The starting design, a 64-residue minibinder, sat against GimC subunit beta with its strand beside the target's strands, its loops on the target's helices and its first helix across the strand surface.

Target: MRMSSEDFLQAKAEELLNELNQVATQLASLKAEYSSIEEALNRLEKLGDVDEVFERIGVIYVKRDRESVIVELKAAKEALETTIKSLEKKERDLRETLNRMLQPTQGS

Starting binder: SPLPDLLYVLTADGRPERVPFGPPDDPIGRAFVEYLEDRPTSGDPEAALERYAERVREILAAQA

Backbone model:
């Protein structure tokens, strides 16, 4: 089957829409994770030195050092910020490309 | 990713709190929270720990 120019453009637009949806879904997940880390950091910073932090490992809970957990969460938050910013740029670029494909060229 | 794949359960002012991004609520997690709530008011802290251990064994047996 031969593709017309209309069929080619539609196939390409569908490809970009699929990629845009994948990026948008990933962004939503990462932003939810980022918010959870911020909530956790807020709660941990309210605790005194005697409060206990537990980490689930398989089916057991292991006591963890509070400050070590805070350091780990801050590092995870920073890594997420970097990834989210990169994906937000990718999302904008994909939207711009898709808009240009779907808009008739006017010449001038 | 350095993000831990774990549940953090905190005790603030003697009450346990769940960290928002931990594992889903499940029977073992609920049993642990109940243990943490029981510890400060239990007249026998070792009995509270044994109740938790027994509860975990029951949960694991039910999943087998």
């Amino acid at each position: 089957m031969r593709m017309s120019s209309e069929d080619f453009l539609q196939a390409k637009a569908e490809e970009l829409l699929n990629e845009l949806n994948q990026v948008a879904t990933q962004l939503a997940s990462l932003k939810a994770e980022y918010s959870s880390i911020e909530e956790a950091l807020n709660r941990l910073e309210k605790l005194g030195d005697v409060d206990e932090v537990f980490e689930r490992i398989g089916v057991i809970y292991v006591k963890r050092d509070r400050e070590s957990v805070i350091v780990e969460l801050k590092a995870a938050k920073e890594a997420l910020e970097t990834t989210i910013k990169s994906l937000e740029k990718k999302e904008r670029d994909l939207r711009e490309t898709l808009n240009r494909m779907l808009q008739p060229t006017q010449g001038s | 990713s350095p993000l831990p794949d774990l549940l953090y359960v905190l005790t603030a002012d003697g009450r346990p709190e769940r960290v928002p991004f931990g594992p889903p609520d499940d029977p073992i997690g609920r049993a642990f929270v109940e243990y943490l709530e029981d510890r400060p008011t239990s007249g026998d802290p070792e009995a509270a720990l044994e109740r938790y251990a027994e509860r975990v064994r029951e949960i694991l047996a039910a999943q087998a």

All structures and binding changes here were computed by a prediction model, not measured.

Binder L7 and F32 met target Y61, while binder F32 and L36 covered target F54. Two salt bridges accompanied this aromatic patch, joining binder D26 to target R56 and binder R39 to target E52. Each variant was made by editing the incumbent, the best binder so far.

In L3N/P23Y/F32W, the original L3 had rested on target E33 and I37, loop residue P23 had lacked a steady partner, and F32 had covered the aromatic patch. The variant was predicted to bind far more weakly than the incumbent. It could not be placed reliably, so no contacts explained the loss.

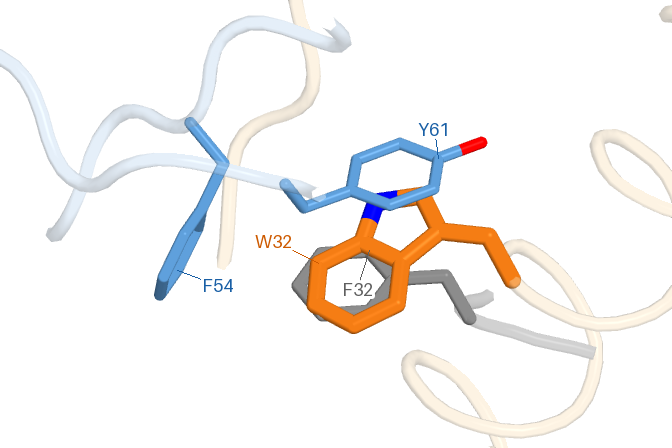
F32W beside target F54 and Y61, with the old side chain in gray, the new one in orange and target residues in blue. These views use one predicted model apiece and draw its polar contacts as dashes; the text counts only contacts that most of the models share.

P4F/L7R/V9L replaced a loop proline on target L73, the strand leucine on target Y61, and a strand valine grazing target E52, V53 and F54. When it was modeled, the complex was destabilized. Its pose was uncertain, but a charge in place of the nonpolar L7 may have contributed.

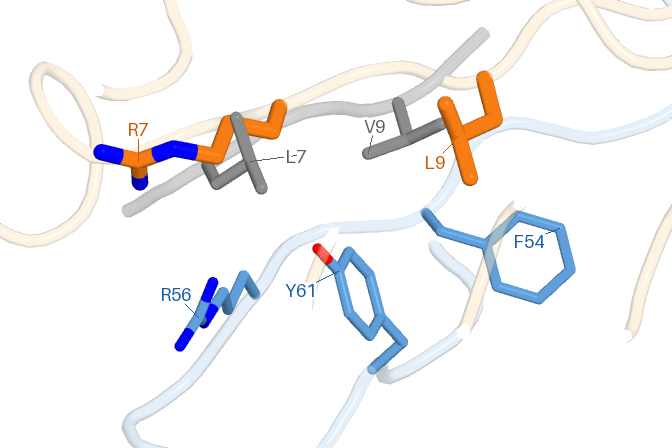
L7R and V9L with target F54, R56 and Y61.

L7Q/T11Y/F32W changed both residues lying on target Y61, plus strand residue T11, which had brushed target L47 and D51. Predicted affinity turned out lower, with no dependable pose. A polar residue at 7 or a larger ring at 32 might have suited the patch poorly, though neither was tested alone.

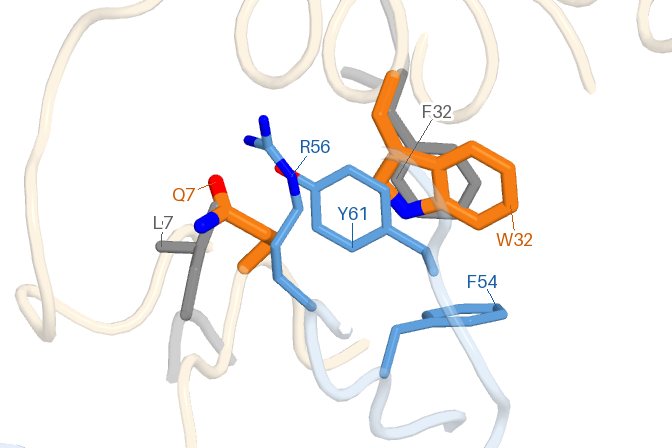
L7Q and F32W, overlaid on the earlier pose, with target F54, R56 and Y61.

V9W/F32L/L36M altered three neighbors of target F54, which V9 had touched lightly and the two helix residues more firmly. Relative to the incumbent, it was expected to bind far worse. No clear pose emerged. Tryptophan may have crowded the strand, or leucine may have been a poor substitute for an aromatic ring.

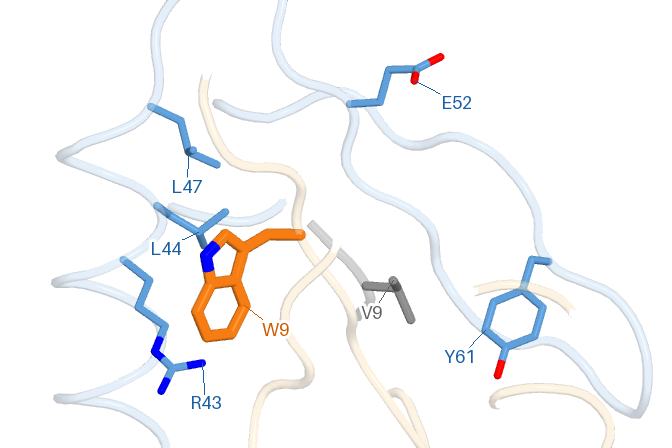
V9W, overlaid on the earlier pose, among target R43, L44, L47, E52 and Y61.

P4A/I28F/A61R replaced the proline on target L73, a first-helix isoleucine on target R56, and a second-helix alanine with no steady contact. The computed verdict was a gain, and all three edits were carried forward. F28 reached target V59 as well as R56, while A4 and R61 had no steady partners. Binder Y52 gained a hydrogen bond to the backbone of target Y61, although binder L3 left target E33 and binder F21 left target L73. The broader ring at 28 plausibly helped by covering more nonpolar surface, but its share was not isolated.

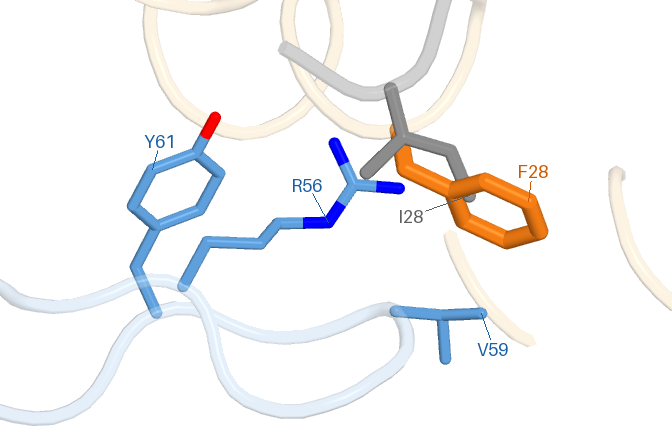
I28F with target R56, V59 and Y61.

In L10F/R18K/D26L, strand residue L10 had paired backbones with target E52, while in the loops R18 had skimmed target R43 and D26 had bridged to target R56. Much weaker binding than the incumbent's was predicted, and the pose was unresolved. Leucine could not form the salt bridge, one likely cost.

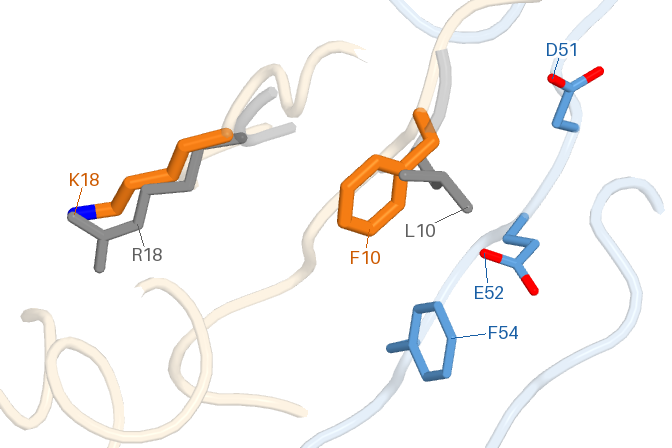
L10F and R18K with target D51, E52 and F54.

Y8I/V19D/F32D edited Y8, which had paired backbones with target F54 and leaned on target Y61, along with loop residue V19 on target A40 and F32 on the patch. The modeled complex was strongly destabilized and had no reliable arrangement. Aspartate is costly to bury, which probably counted against it at two nonpolar contacts.

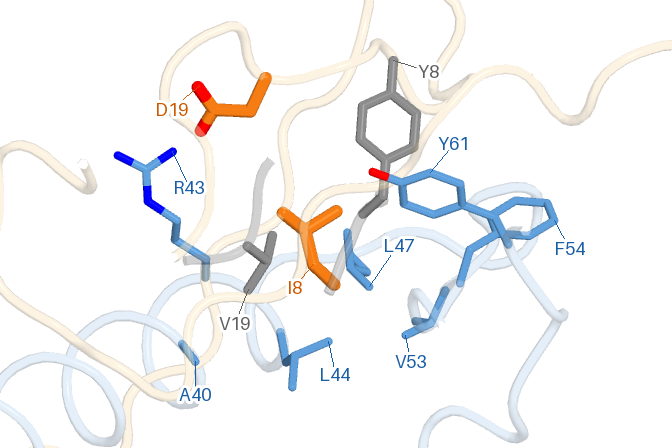
Y8I and V19D, overlaid on the earlier pose, with target residues including A40, F54 and Y61.

F21V/F28M/L36M exchanged a loop ring on target S36, the helix ring on target R56 and V59, and the leucine on target F54. Computed affinity came out far lower. Without a trustworthy pose the cause stayed open, though smaller or more flexible side chains may have packed less well.

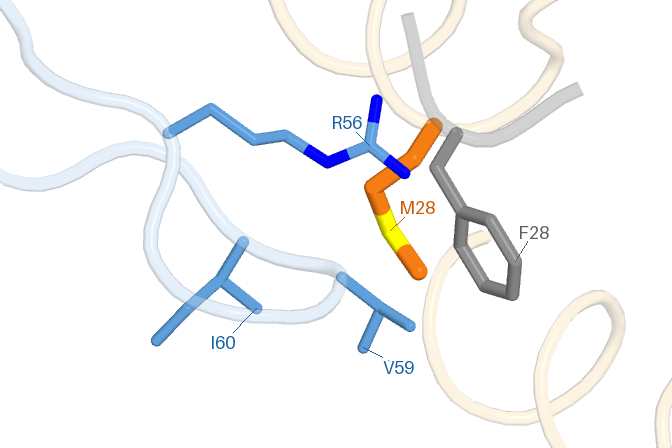
F28M, overlaid on the earlier pose, near target R56, V59 and I60.

In T11S/V19P/F28I, T11 had grazed target D51, V19 had sat on target A40, and F28 had covered target R56 and V59. Against the incumbent, the variant was predicted to bind much worse, and its placement was uncertain. Isoleucine at 28 had allowed a defined pose at the start, so suspicion fell partly on proline, which restricts the backbone.

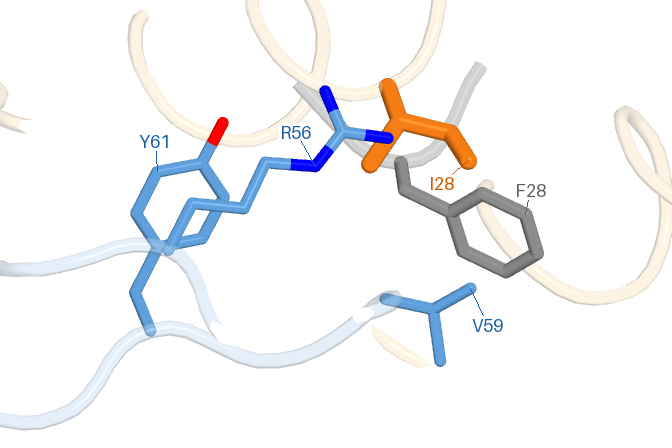
F28I beside target R56, V59 and Y61.

V9Y/P20M/F32V changed V9, by then against target L47, loop residue P20 on target E39 and A40, and F32 on the patch. The modeled verdict was a loss. In a shifted pose, Y9 had no steady contact, V32 kept only target Y61, and M20 lay on target F54 and Y61. Binder E17 and R18 bonded to target E52, and binder V19 met target V50. These additions apparently did not repay the lost packing.

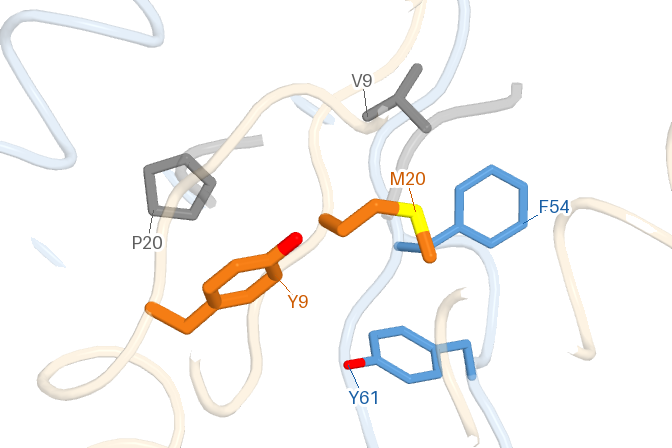
P20M and V9Y with target F54 and Y61, the old binder overlaid on the new pose.

D5G/Y8W/F28I replaced two residues touching target R56, loop D5 and helix F28, and the tyrosine paired with target F54. Binding was expected to be weaker than the incumbent's. I28 still reached target R56 and V59, but G5 only brushed target R56. W8 lost the backbone pairing and the contact with target Y61, and binder Y52 lost its hydrogen bond. A bulky indole or a flexible glycine may have loosened the strand.

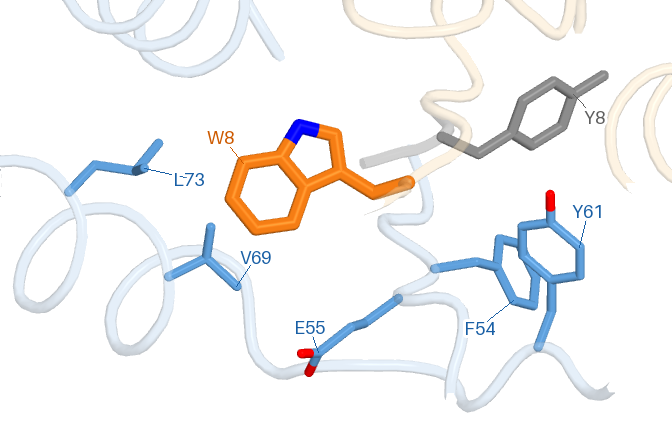
Y8W among target F54, E55, Y61, V69 and L73.

In L6V/L10V/F28W, loop residue L6 had lightly touched target F54 and E55, L10 had paired with target E52, and F28 had lain on target R56 and V59. Once modeled, the complex was less stable. Yet V6 gained backbone pairing with target R56, V10 added it with target D51, both packed more, and W28 kept the same partners. Binder L3 left target I37, but the contacts did not readily explain the decline.

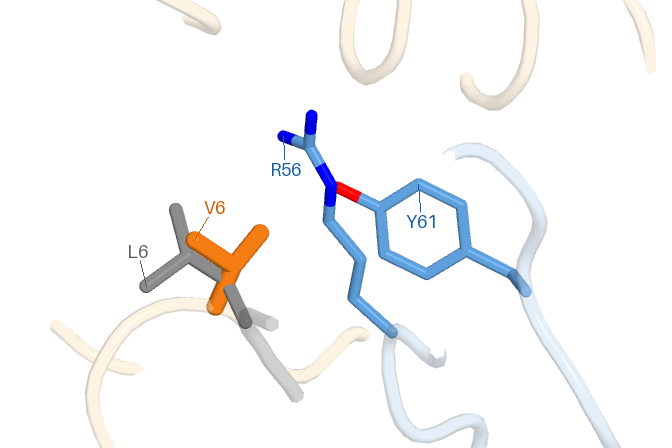
L6V with target R56 and Y61.

Y8W/R39L/Y52V altered the tyrosine paired with target F54, the arginine bridged to target E52, and the second-helix tyrosine bonded to the backbone of target Y61. Predicted affinity fell sharply, and no pose was convincing. The nonpolar side chains at 39 and 52 could make neither polar link, a plausible part of the cause.

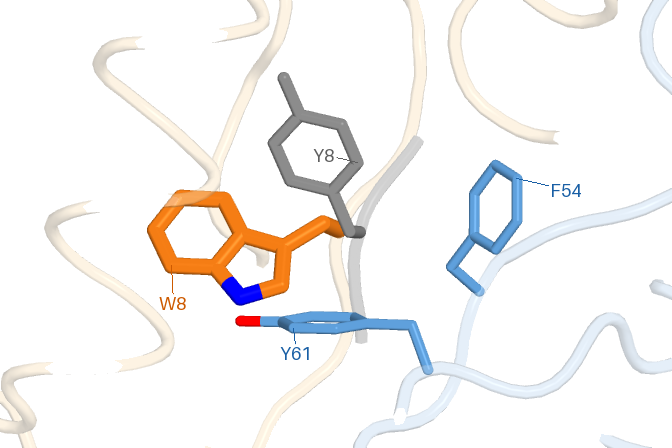
Y8W beside target F54 and Y61.

P20I/P23R/F32K replaced the proline on target E39 and A40, another grazing target Y61, and the ring on the patch. Compared with the incumbent, it was predicted to bind far worse. Its position was ill defined. Lysine probably suited the patch less than phenylalanine, and losing two prolines may have slackened the loop.

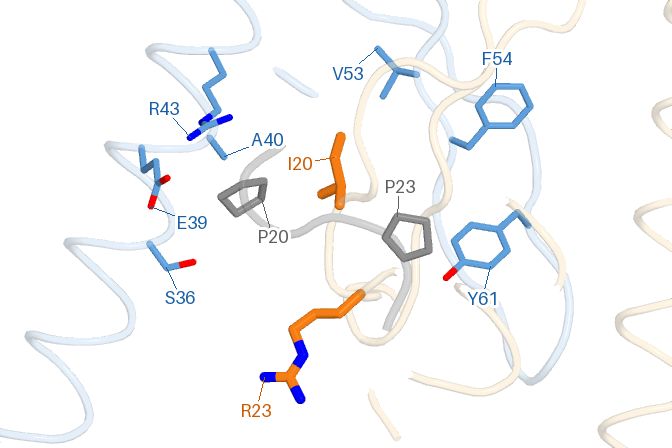
P20I and P23R, overlaid on the earlier pose, with target residues including E39, A40 and Y61.

In L3S/T11K/Y52I, L3 had rested on target I37, T11 had skimmed target D51, and Y52 had bonded to the backbone of target Y61. The computed verdict was a large loss, without a reliable pose. Removing the hydroxyl at 52 again accompanied a steep drop, though the small, polar serine could also have mattered.

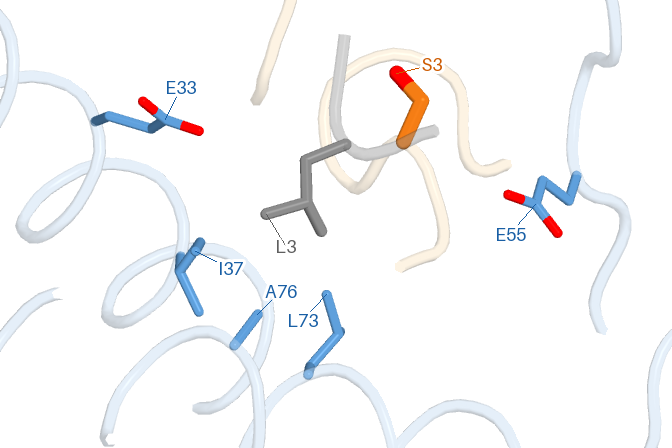
L3S among target E33, I37, E55, L73 and A76.

L6R/V9I/E17V changed the leucine brushing target F54 and E55, the valine on target L47, and a loop glutamate with no steady partner. The variant was predicted to bind far more strongly and became the incumbent. The pose shifted, with R6 forming a salt bridge to target E55 and pairing backbones with target R56. I9 nestled against target L44 and V50, while V17 lay on target R43 and hydrogen-bonded to it through its own backbone. Binder P2 met target E33, and binder L3 traded target I37 for E55 and E72. Complementary charge at 6 and snug nonpolar packing at 9 and 17 plausibly helped, but their effects could not be separated.

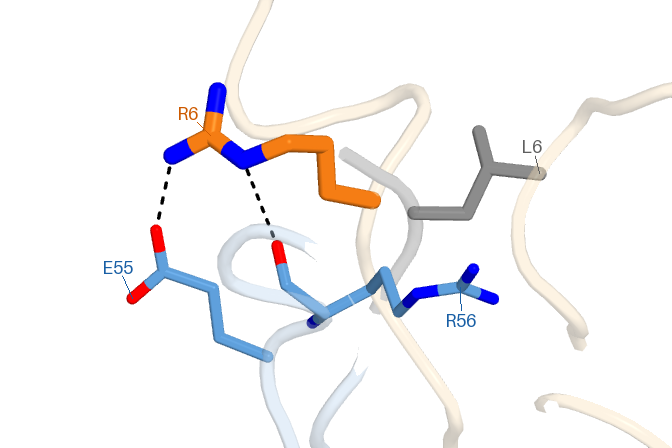
L6R with target E55 and R56.

This variant was the best overall, carrying P4A/I28F/A61R and L6R/V9I/E17V. It had a confidently modeled interface and far better predicted binding than the start.

Final binder: SPLADRLYILTADGRPVRVPFGPPDDPFGRAFVEYLEDRPTSGDPEAALERYAERVREILRAQA

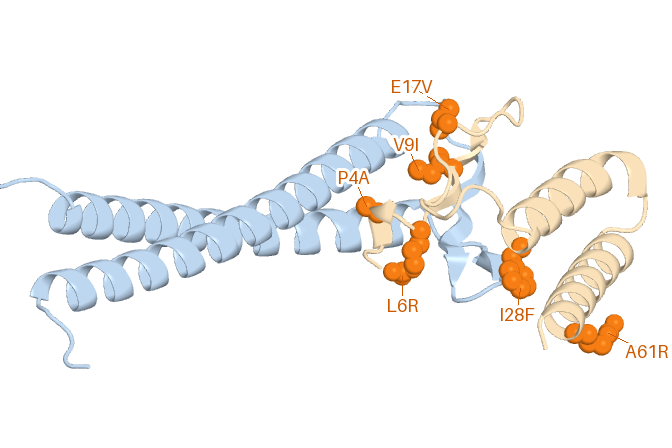
The whole final complex, with the target in pale blue, the binder in pale orange and side chains that differ from the start as orange spheres.

The predictions favored a binder whose backbone at 6, 8, 10 and 12 paired with the target between D49 and R56. Around that pairing they favored aromatic Y8 and F32 with aliphatic L36 over target F54 and Y61, phenylalanine at 28 on target V59, and a tyrosine at 52 reaching the backbone of target Y61. Compact branched residues suited 9, against target L44 and V50, and 17, against target R43. Charges were favored where they met their opposites: binder R6, D26 and R39 with target E55, R56 and E52, respectively.

Since edits always came in groups, the cautions for single positions remained inferences. The predictions disfavored replacing F32, F28, Y8 or Y52, putting large aromatics at 9, making 3, 7 or 19 polar, and exchanging a salt-bridging residue for leucine.